Shaping a minibinder for Stage V sporulation protein G

The target is Stage V sporulation protein G from Eubacteriales: MPTVDVRITSMYPPGEVGSIRGYASATIDSCLAIRGIKVVEGGERGLFVSMPSRKTTEGYKEVCFPVTAEFREQLHNVVLSSYQQALEQSVAQQTAPQPEAPEQAGEEPGLQM

The starting binder has 81 residues: GLRRELRRLRREMRRRLEEVAREYRRSGREDEELYEALAMAKYEFFLEHVGGGEDTERDVIIAIEMREFFNEVAAELIREQ

The two are predicted to dock like this:
Amino acid sequence: MPTVDVRITSMYPPGEVGSIRGYASATIDSCLAIRGIKVVEGGERGLFVSMPSRKTTEGYKEVCFPVTAEFREQLHNVVLSSYQQALEQSVAQQTAPQPEAPEQAGEEPGLQM
Amino acid sequence: GLRRELRRLRREMRRRLEEVAREYRRSGREDEELYEALAMAKYEFFLEHVGGGEDTERDVIIAIEMREFFNEVAAELIREQ
Repeated sequence: MPTVDVRITSMYPPGEVGSIRGYASATIDSCLAIRGIKVVEGGERGLFVSMPSRKTTEGYKEVCFPVTAEFREQLHNVVLSSYQQALEQSVAQQTAPQPEAPEQAGEEPGLQM
Repeated sequence: GLRRELRRLRREMRRRLEEVAREYRRSGREDEELYEALAMAKYEFFLEHVGGGEDTERDVIIAIEMREFFNEVAAELIREQ
């Protein structure tokens, strides 16, 4: 199985860019970069990974894709795991404690608050 | 054989993609949103029908042929919008 390293390059609120929640880049075996991978809201199945496509006069066509089931699942899992981690980091930053509360003691019990 | 299996798979995939297109047209969504819904249906189809056999070379041929077929059908359905 090849090594797959994924970087989330952008994230969007629901509805801002239709069903698209974000974009990712994947590097395969440190040898091939795939850009334009999409994280898409897929209804009951939740998030879905869509491969890069080229716009043509007839519509959109995928330009690259996994050809084995094993790699297909690996790529989807790594992309979605990376997206979830990036999302969790974004949410954690929004719920971070107040900046350096001058709480006189530096240990306020209100972290859950 | 392989050719008969490909014919069966193409028939089933087209059916599913056409169903997705009908549902999306009722919603009035943009072409890119329809494309992504079709791509999701293709992925679900692949989970159910493509790969996991003992003949890796055969599975690769099927994967390539069915993705090329997806590209053709998706383009048709987008143009029909």

The site spans several strands of the target, their adjoining loops and a helix. It offers nonpolar side chains such as Val40, Phe48, Tyr60, Phe65 and Val67, among charged ones such as Lys38, Arg45, Glu62 and Arg72. The binder meets it mainly with its second and third helices.

All structures and effects on binding described here come from computational prediction, not from laboratory measurement. Each trial makes one change to the parent sequence, meaning the best design so far, and is judged against it.

Q: What happens when binder Ala75, in the third helix, changes to Arg?

A: The design comes out behind in the prediction. Alanine rests against target Glu58, and arginine keeps that contact while adding a salt bridge. However, binder Asn71 loses its hydrogen bond to the backbone of target Glu62, and the new charge pair may not repay that loss. Alanine stays.

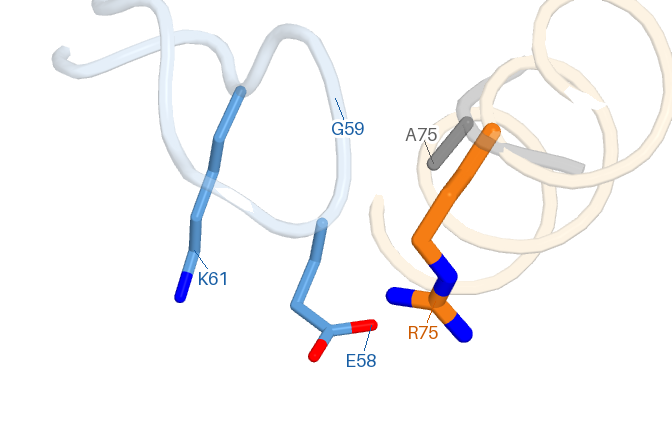
Ala75 to Arg, with the old side chain gray, the new one orange, and target Glu58, Gly59 and Lys61 blue. These views use one predicted model apiece and draw its polar contacts as dashes; the discussion ignores those that don't recur across predictions.

Q: On the same helix, how does binder Arg67 to Asn fare?

A: This one comes out ahead in the prediction. Arginine forms a salt bridge with target Glu62, lies against Phe65 and hydrogen bonds to the backbone of Pro66. Asparagine keeps the Phe65 contact and hydrogen bonds to Glu62. Elsewhere, binder Tyr43 loses touch with target Phe48, and binder Ile64 with target Val67. These contacts do not explain the gain, though a shorter side chain may be easier to accommodate. Asn67 enters the parent sequence.

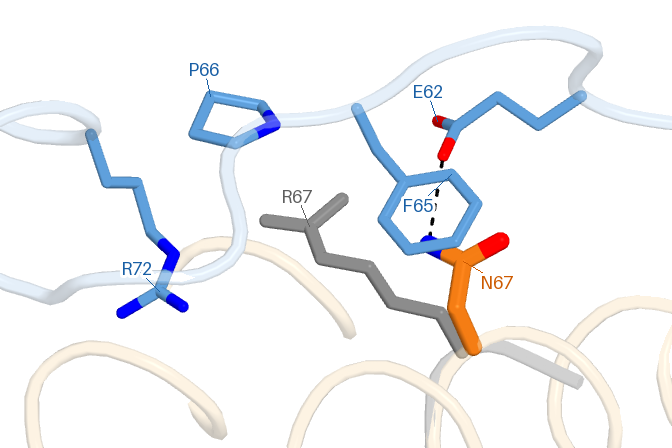
Arg67 to Asn, with target Glu62, Phe65, Pro66 and Arg72.

Q: In the binder's second helix, what comes of changing Met40 to Val?

A: The prediction is about level. Methionine lies across target Gly42, Arg45 and Phe48, whereas valine touches target Val40 and Phe48. Binder Tyr43 gains contacts with target Val49, Met51 and the Arg72 backbone, but binder Glu36 leaves target Val40, and binder Asn71 loses its backbone hydrogen bond. Gains and losses may cancel, and methionine remains.

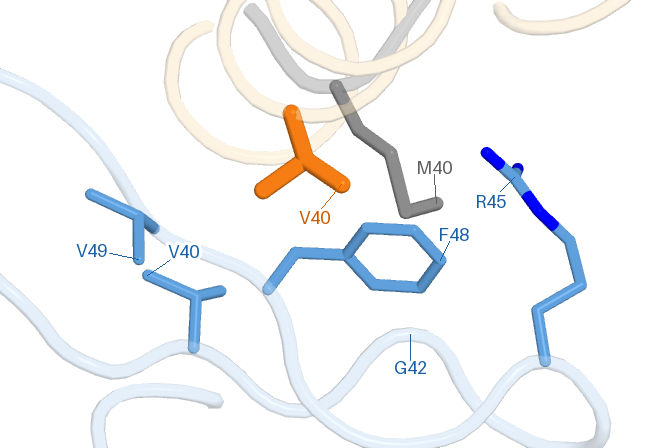
Met40 to Val, with target Val40, Gly42, Arg45 and Phe48.

Q: One turn farther along, binder Tyr43 changes to Gln. Which way does this trial go?

A: It comes out far behind in the prediction. Tyrosine leans on Arg72 and His76 of the target's helix. Glutamine trades both for a hydrogen bond to the backbone of target Val49, and binder Glu32 also loses contact with target Tyr60. A polar link seems a poor substitute for the broad face of a ring, and tyrosine is kept.

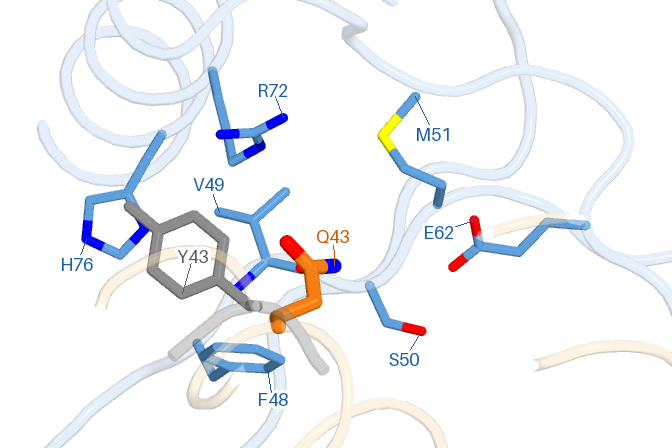
Tyr43 to Gln, with target residues including Val49, Arg72 and His76.

Q: What about binder Glu36 to Leu, earlier in the second helix?

A: Leucine comes out ahead in the prediction. Glutamate makes a salt bridge with target Lys38, hydrogen bonds to Ser50 and touches Val40. Leucine gives up the polar links and settles against target Ile20 and Val40, while binder Glu33 gains contact with target Gly18 and hydrogen bonds to Ser19. This patch probably suits a nonpolar side chain, since a carboxylate pays heavily to shed its water. Leu36 is carried forward.

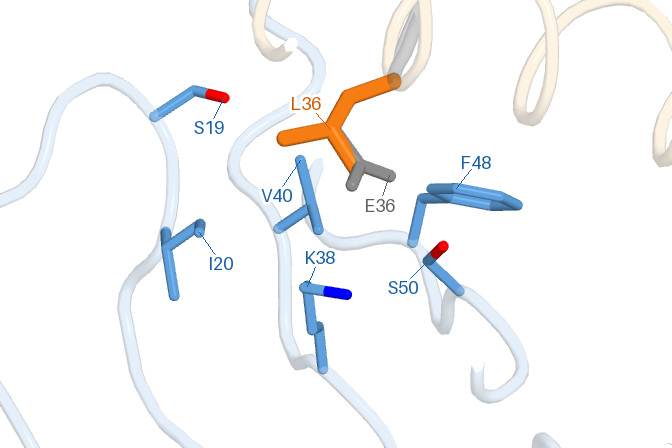
Glu36 to Leu, with target Ser19, Ile20, Lys38, Val40 and Ser50.

Q: Back in the third helix, what does binder Asn71 to Glu do?

A: The prediction puts it ahead. Both residues lie against target Lys61 and hydrogen bond to the backbone of Glu62, and glutamate also brings its negative charge close to that of Glu62. Binder Ile78 gains contact with target Tyr60, while binder Tyr35 leaves target Ser53 and binder Arg79 loses its salt bridge to target Glu58. The nearby lysine or the new Tyr60 contact may offset the repulsion, but the cause is unclear. The parent sequence takes Glu71.

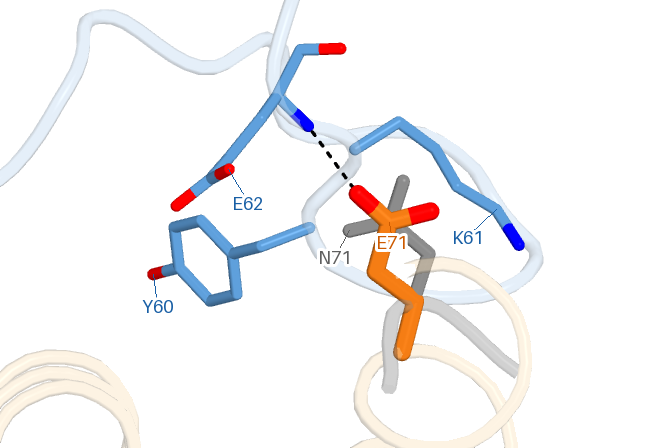
Asn71 to Glu, with target Tyr60, Lys61 and Glu62.

Q: Suppose binder Ala41, in the second helix, changes to Tyr. What follows?

A: The two designs come out about even in the prediction. Alanine only grazes target Arg45, and tyrosine finds no lasting contact with the target. The added ring appears to sit outside the interface, and the change is not kept.

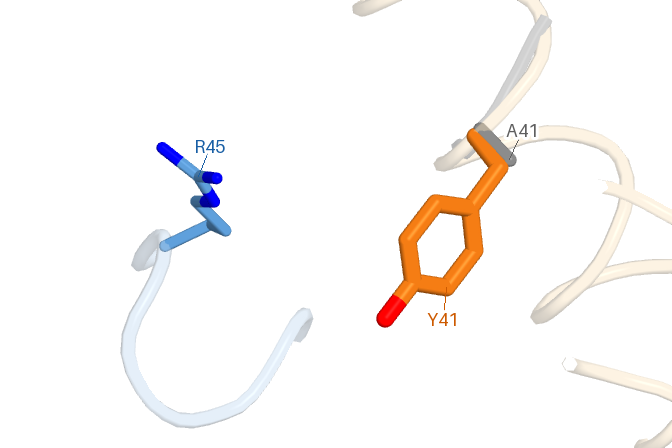
Ala41 to Tyr, with target Arg45.

Q: How does binder Val60 to Ile, in the third helix, compare?

A: It draws roughly level in the prediction. Valine touches target Val67, and isoleucine, one carbon larger, reaches Thr68 as well. Either branched side chain seems sufficient to cover this part of the loop, and valine stays.

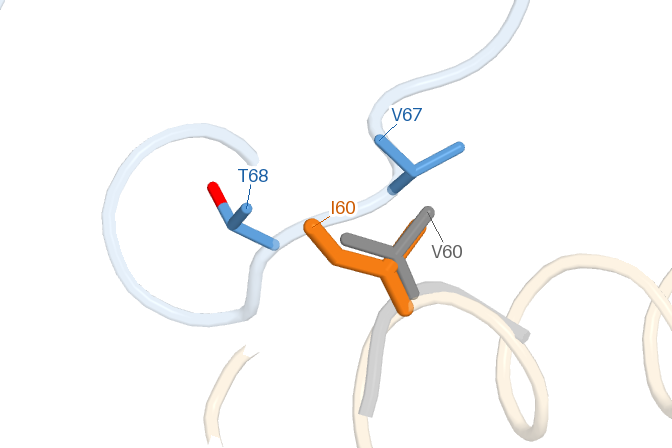
Val60 to Ile, with target Val67 and Thr68.

Q: Near the start of the second helix, what is the effect of binder Glu33 to Asp?

A: Aspartate comes out behind in the prediction. Glutamate fits against target Gly18 and Ser19, hydrogen bonding to both the backbone and the side chain of the serine. Aspartate loses all of this and merely brushes target Tyr60. With the charge unchanged, the likely problem is its shorter reach. Glu33 remains.

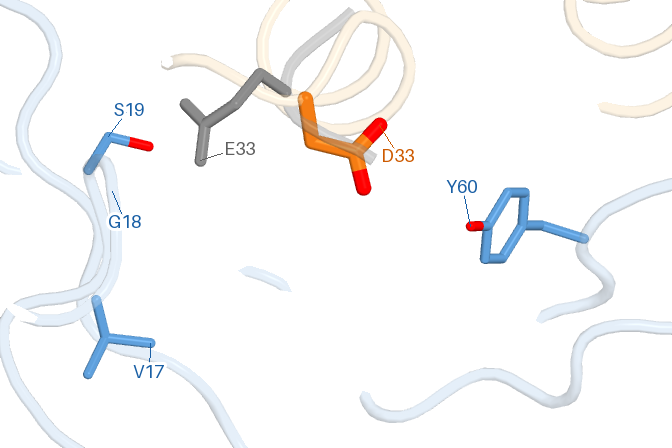
Glu33 to Asp, with target Gly18, Ser19 and Tyr60.

Q: Where does binder Ala63 to Trp, in the third helix, leave the design?

A: Behind the parent sequence in the prediction. Alanine touches only target Val67. Tryptophan spreads over target Phe65 through Ala69 and Arg72, and hydrogen bonds to the Pro66 backbone. Binder Tyr43 gains a hydrogen bond to target Glu62 but leaves His76, and binder Phe46 and Val50 both lose their hold on target Arg72. The large ring seems to win its contacts by displacing its neighbours, and alanine is retained.

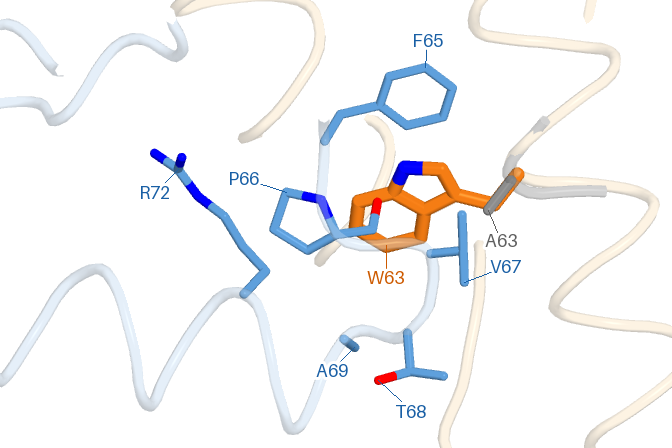
Ala63 to Trp, with target Phe65 through Ala69 and Arg72.

Q: What if binder Met40, in the second helix, changes to Phe?

A: Neither design comes out clearly ahead in the prediction. Phenylalanine covers the same target residues as methionine: Gly42, Arg45 and Phe48. Together with the valine trial, this suggests a position that accepts nonpolar side chains of quite different shapes. The parent sequence keeps methionine.

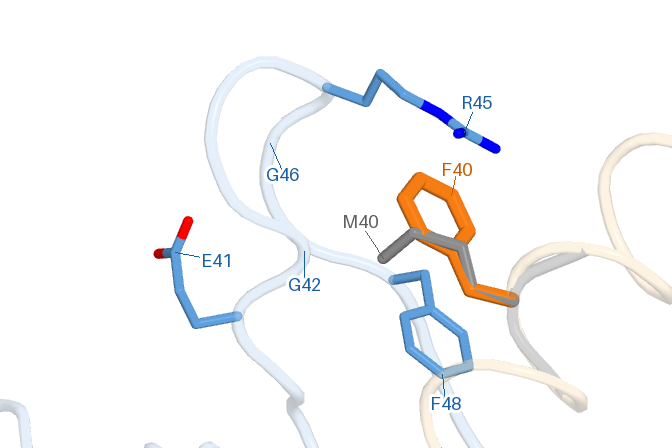
Met40 to Phe, with target Gly42, Arg45 and Phe48.

Q: How does binder Glu32 to Phe, early in the second helix, turn out?

A: It falls behind in the prediction. Glutamate rests on target Tyr60. Phenylalanine does too, and also reaches target Lys38 and Pro109, but binder Leu36 loses contact with target Ile20. The ring may disturb a fit worth more than the surface it adds. Glutamate stays.

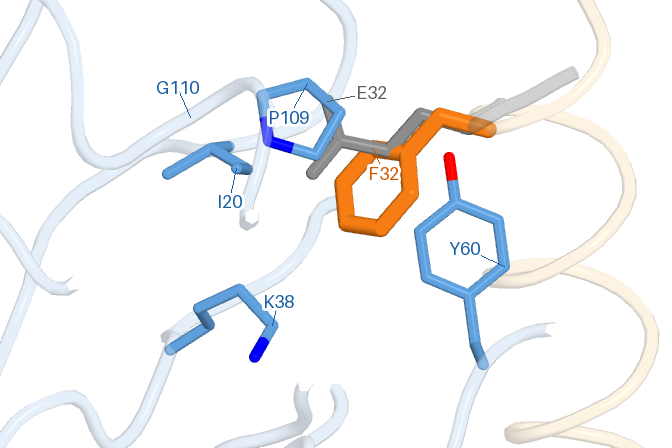
Glu32 to Phe, with target Ile20, Lys38, Tyr60 and Pro109.

Q: A turn away, binder Leu36 changes to Val. What is the result?

A: Valine comes out far behind in the prediction. Leucine spans target Ile20 and Val40, while valine reaches only Val40. Binder Glu33 also stops resting against target Ser19, binder Ile64 leaves target Val67, and binder Asn67 loses its hydrogen bond to target Glu62. Being nonpolar is apparently not enough here. Leucine's length probably matters, and valine's branching next to the backbone is also less suited to a helix. Leucine is kept.

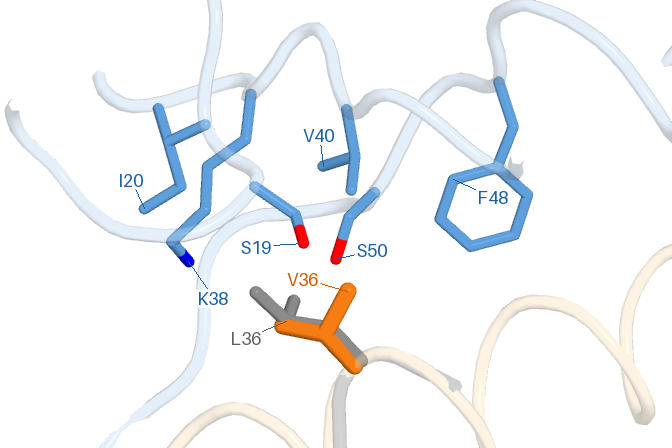
Leu36 to Val, with target residues including Ser19, Ile20 and Val40.

Q: What does binder Tyr43 to Thr, in the same helix, bring?

A: The design comes out behind in the prediction. Tyrosine's contacts with target Arg72 and His76 disappear, and threonine only skims Phe48 and Val49. Binder Ala39 also loses contact with target Phe48. As with glutamine, the smaller residue seems unable to reach the target's helix, and Tyr43 stays.

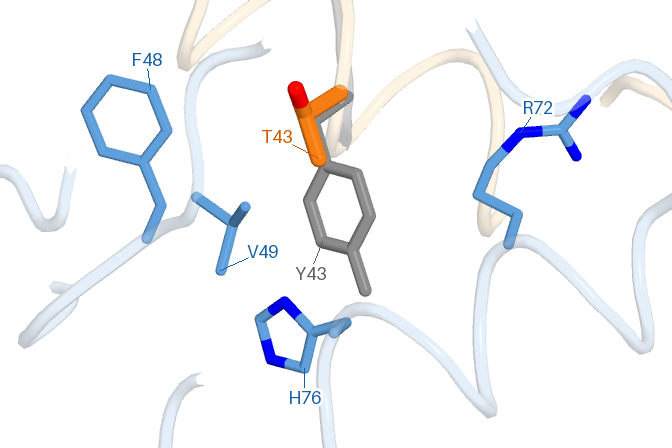
Tyr43 to Thr, with target Phe48, Val49, Arg72 and His76.

Q: And binder Tyr35 to Ser, two turns earlier?

A: The prediction places it far behind. Tyrosine lies against target Tyr60, whereas serine has no stable partner on the target. Binder Glu33 no longer nestles against target Gly18 and Ser19, and binder Tyr43 loses contact with target Arg72. Such scattered losses suggest that the ring helps seat the whole helix. The change is dropped.

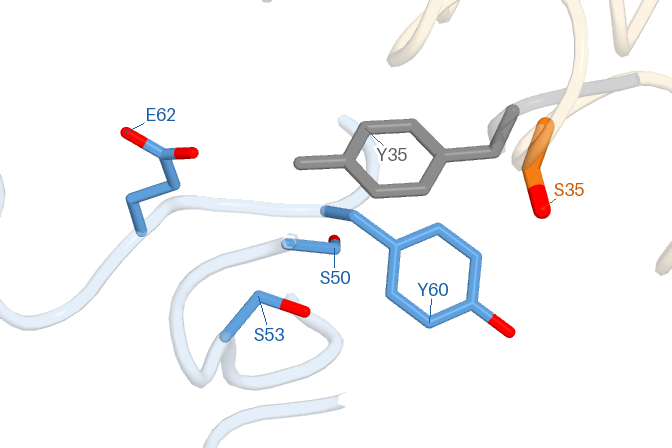
Tyr35 to Ser, with target Ser50, Ser53, Tyr60 and Glu62.

Q: At that same binder position, how does Tyr35 to Leu do?

A: Leucine comes out behind in the prediction, though by less than serine. It preserves the contact with target Tyr60, but binder Leu36 loses target Ile20 and binder Ile78 loses target Tyr60. Nonpolar bulk appears to do part of the job, with the aromatic ring better at supporting the surrounding contacts. Tyrosine remains.

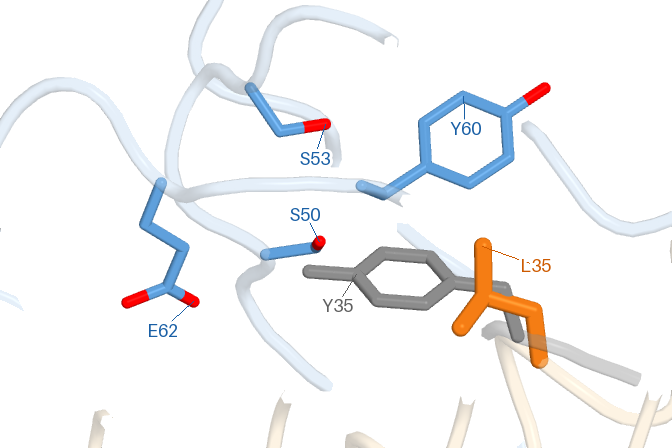
Tyr35 to Leu, with target Ser50, Ser53, Tyr60 and Glu62.

Q: In the middle of the second helix, what happens with binder Ala39 to Ile?

A: The prediction comes out about even. Alanine touches target Phe48, and isoleucine adds Ser50, but the backbone hydrogen bond between binder Val50 and target Arg72 is lost. The exchange seems to bring no net benefit, and alanine stays.

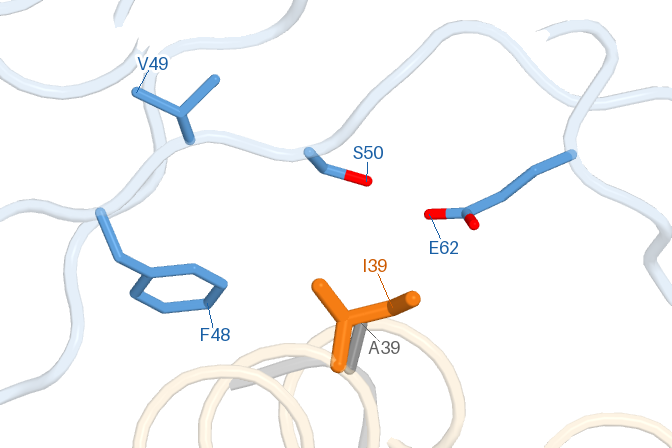
Ala39 to Ile, with target Phe48, Val49, Ser50 and Glu62.

The best design overall carries Arg67 to Asn, Glu36 to Leu and Asn71 to Glu. It comes out far ahead of the starting binder in the prediction, and its interface is modelled with confidence.

Its sequence is: GLRRELRRLRREMRRRLEEVAREYRRSGREDEELYLALAMAKYEFFLEHVGGGEDTERDVIIAIEMNEFFEEVAAELIREQ

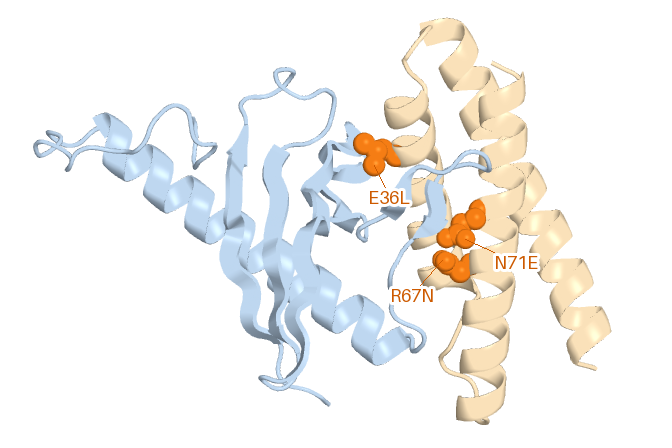
The whole final complex, with the target pale blue, the binder pale orange and the side chains that differ from the start as orange spheres.

What, then, does this target want from a binder? On the second helix, the predictions favor tyrosine at binder position 35 against target Tyr60, leucine at 36 across target Ile20 and Val40, and tyrosine at 43 against target Arg72 and His76. The largest predicted losses come from replacing these three. Glutamate is favored at binder position 33, where it is long enough to hydrogen bond to target Ser19. Salt bridges from binder Lys42 to target Glu62 and from binder Glu44 to target Arg45 also appear in the model, though no trial tests them.

On the third helix, the predictions favor asparagine over arginine at binder position 67 and glutamate over asparagine at 71, both beside target Glu62. They prefer alanine to tryptophan at 63 and to arginine at 75. The binder has more freedom at position 40, where methionine, valine and phenylalanine do about equally well, and at 39 and 60, where isoleucine is tolerated.

The predictions argue against shortening the side chains at binder positions 33, 35, 36 and 43, and against adding bulk at 32, 63 or 75, where each larger residue tried gains contacts of its own while its neighbours lose theirs.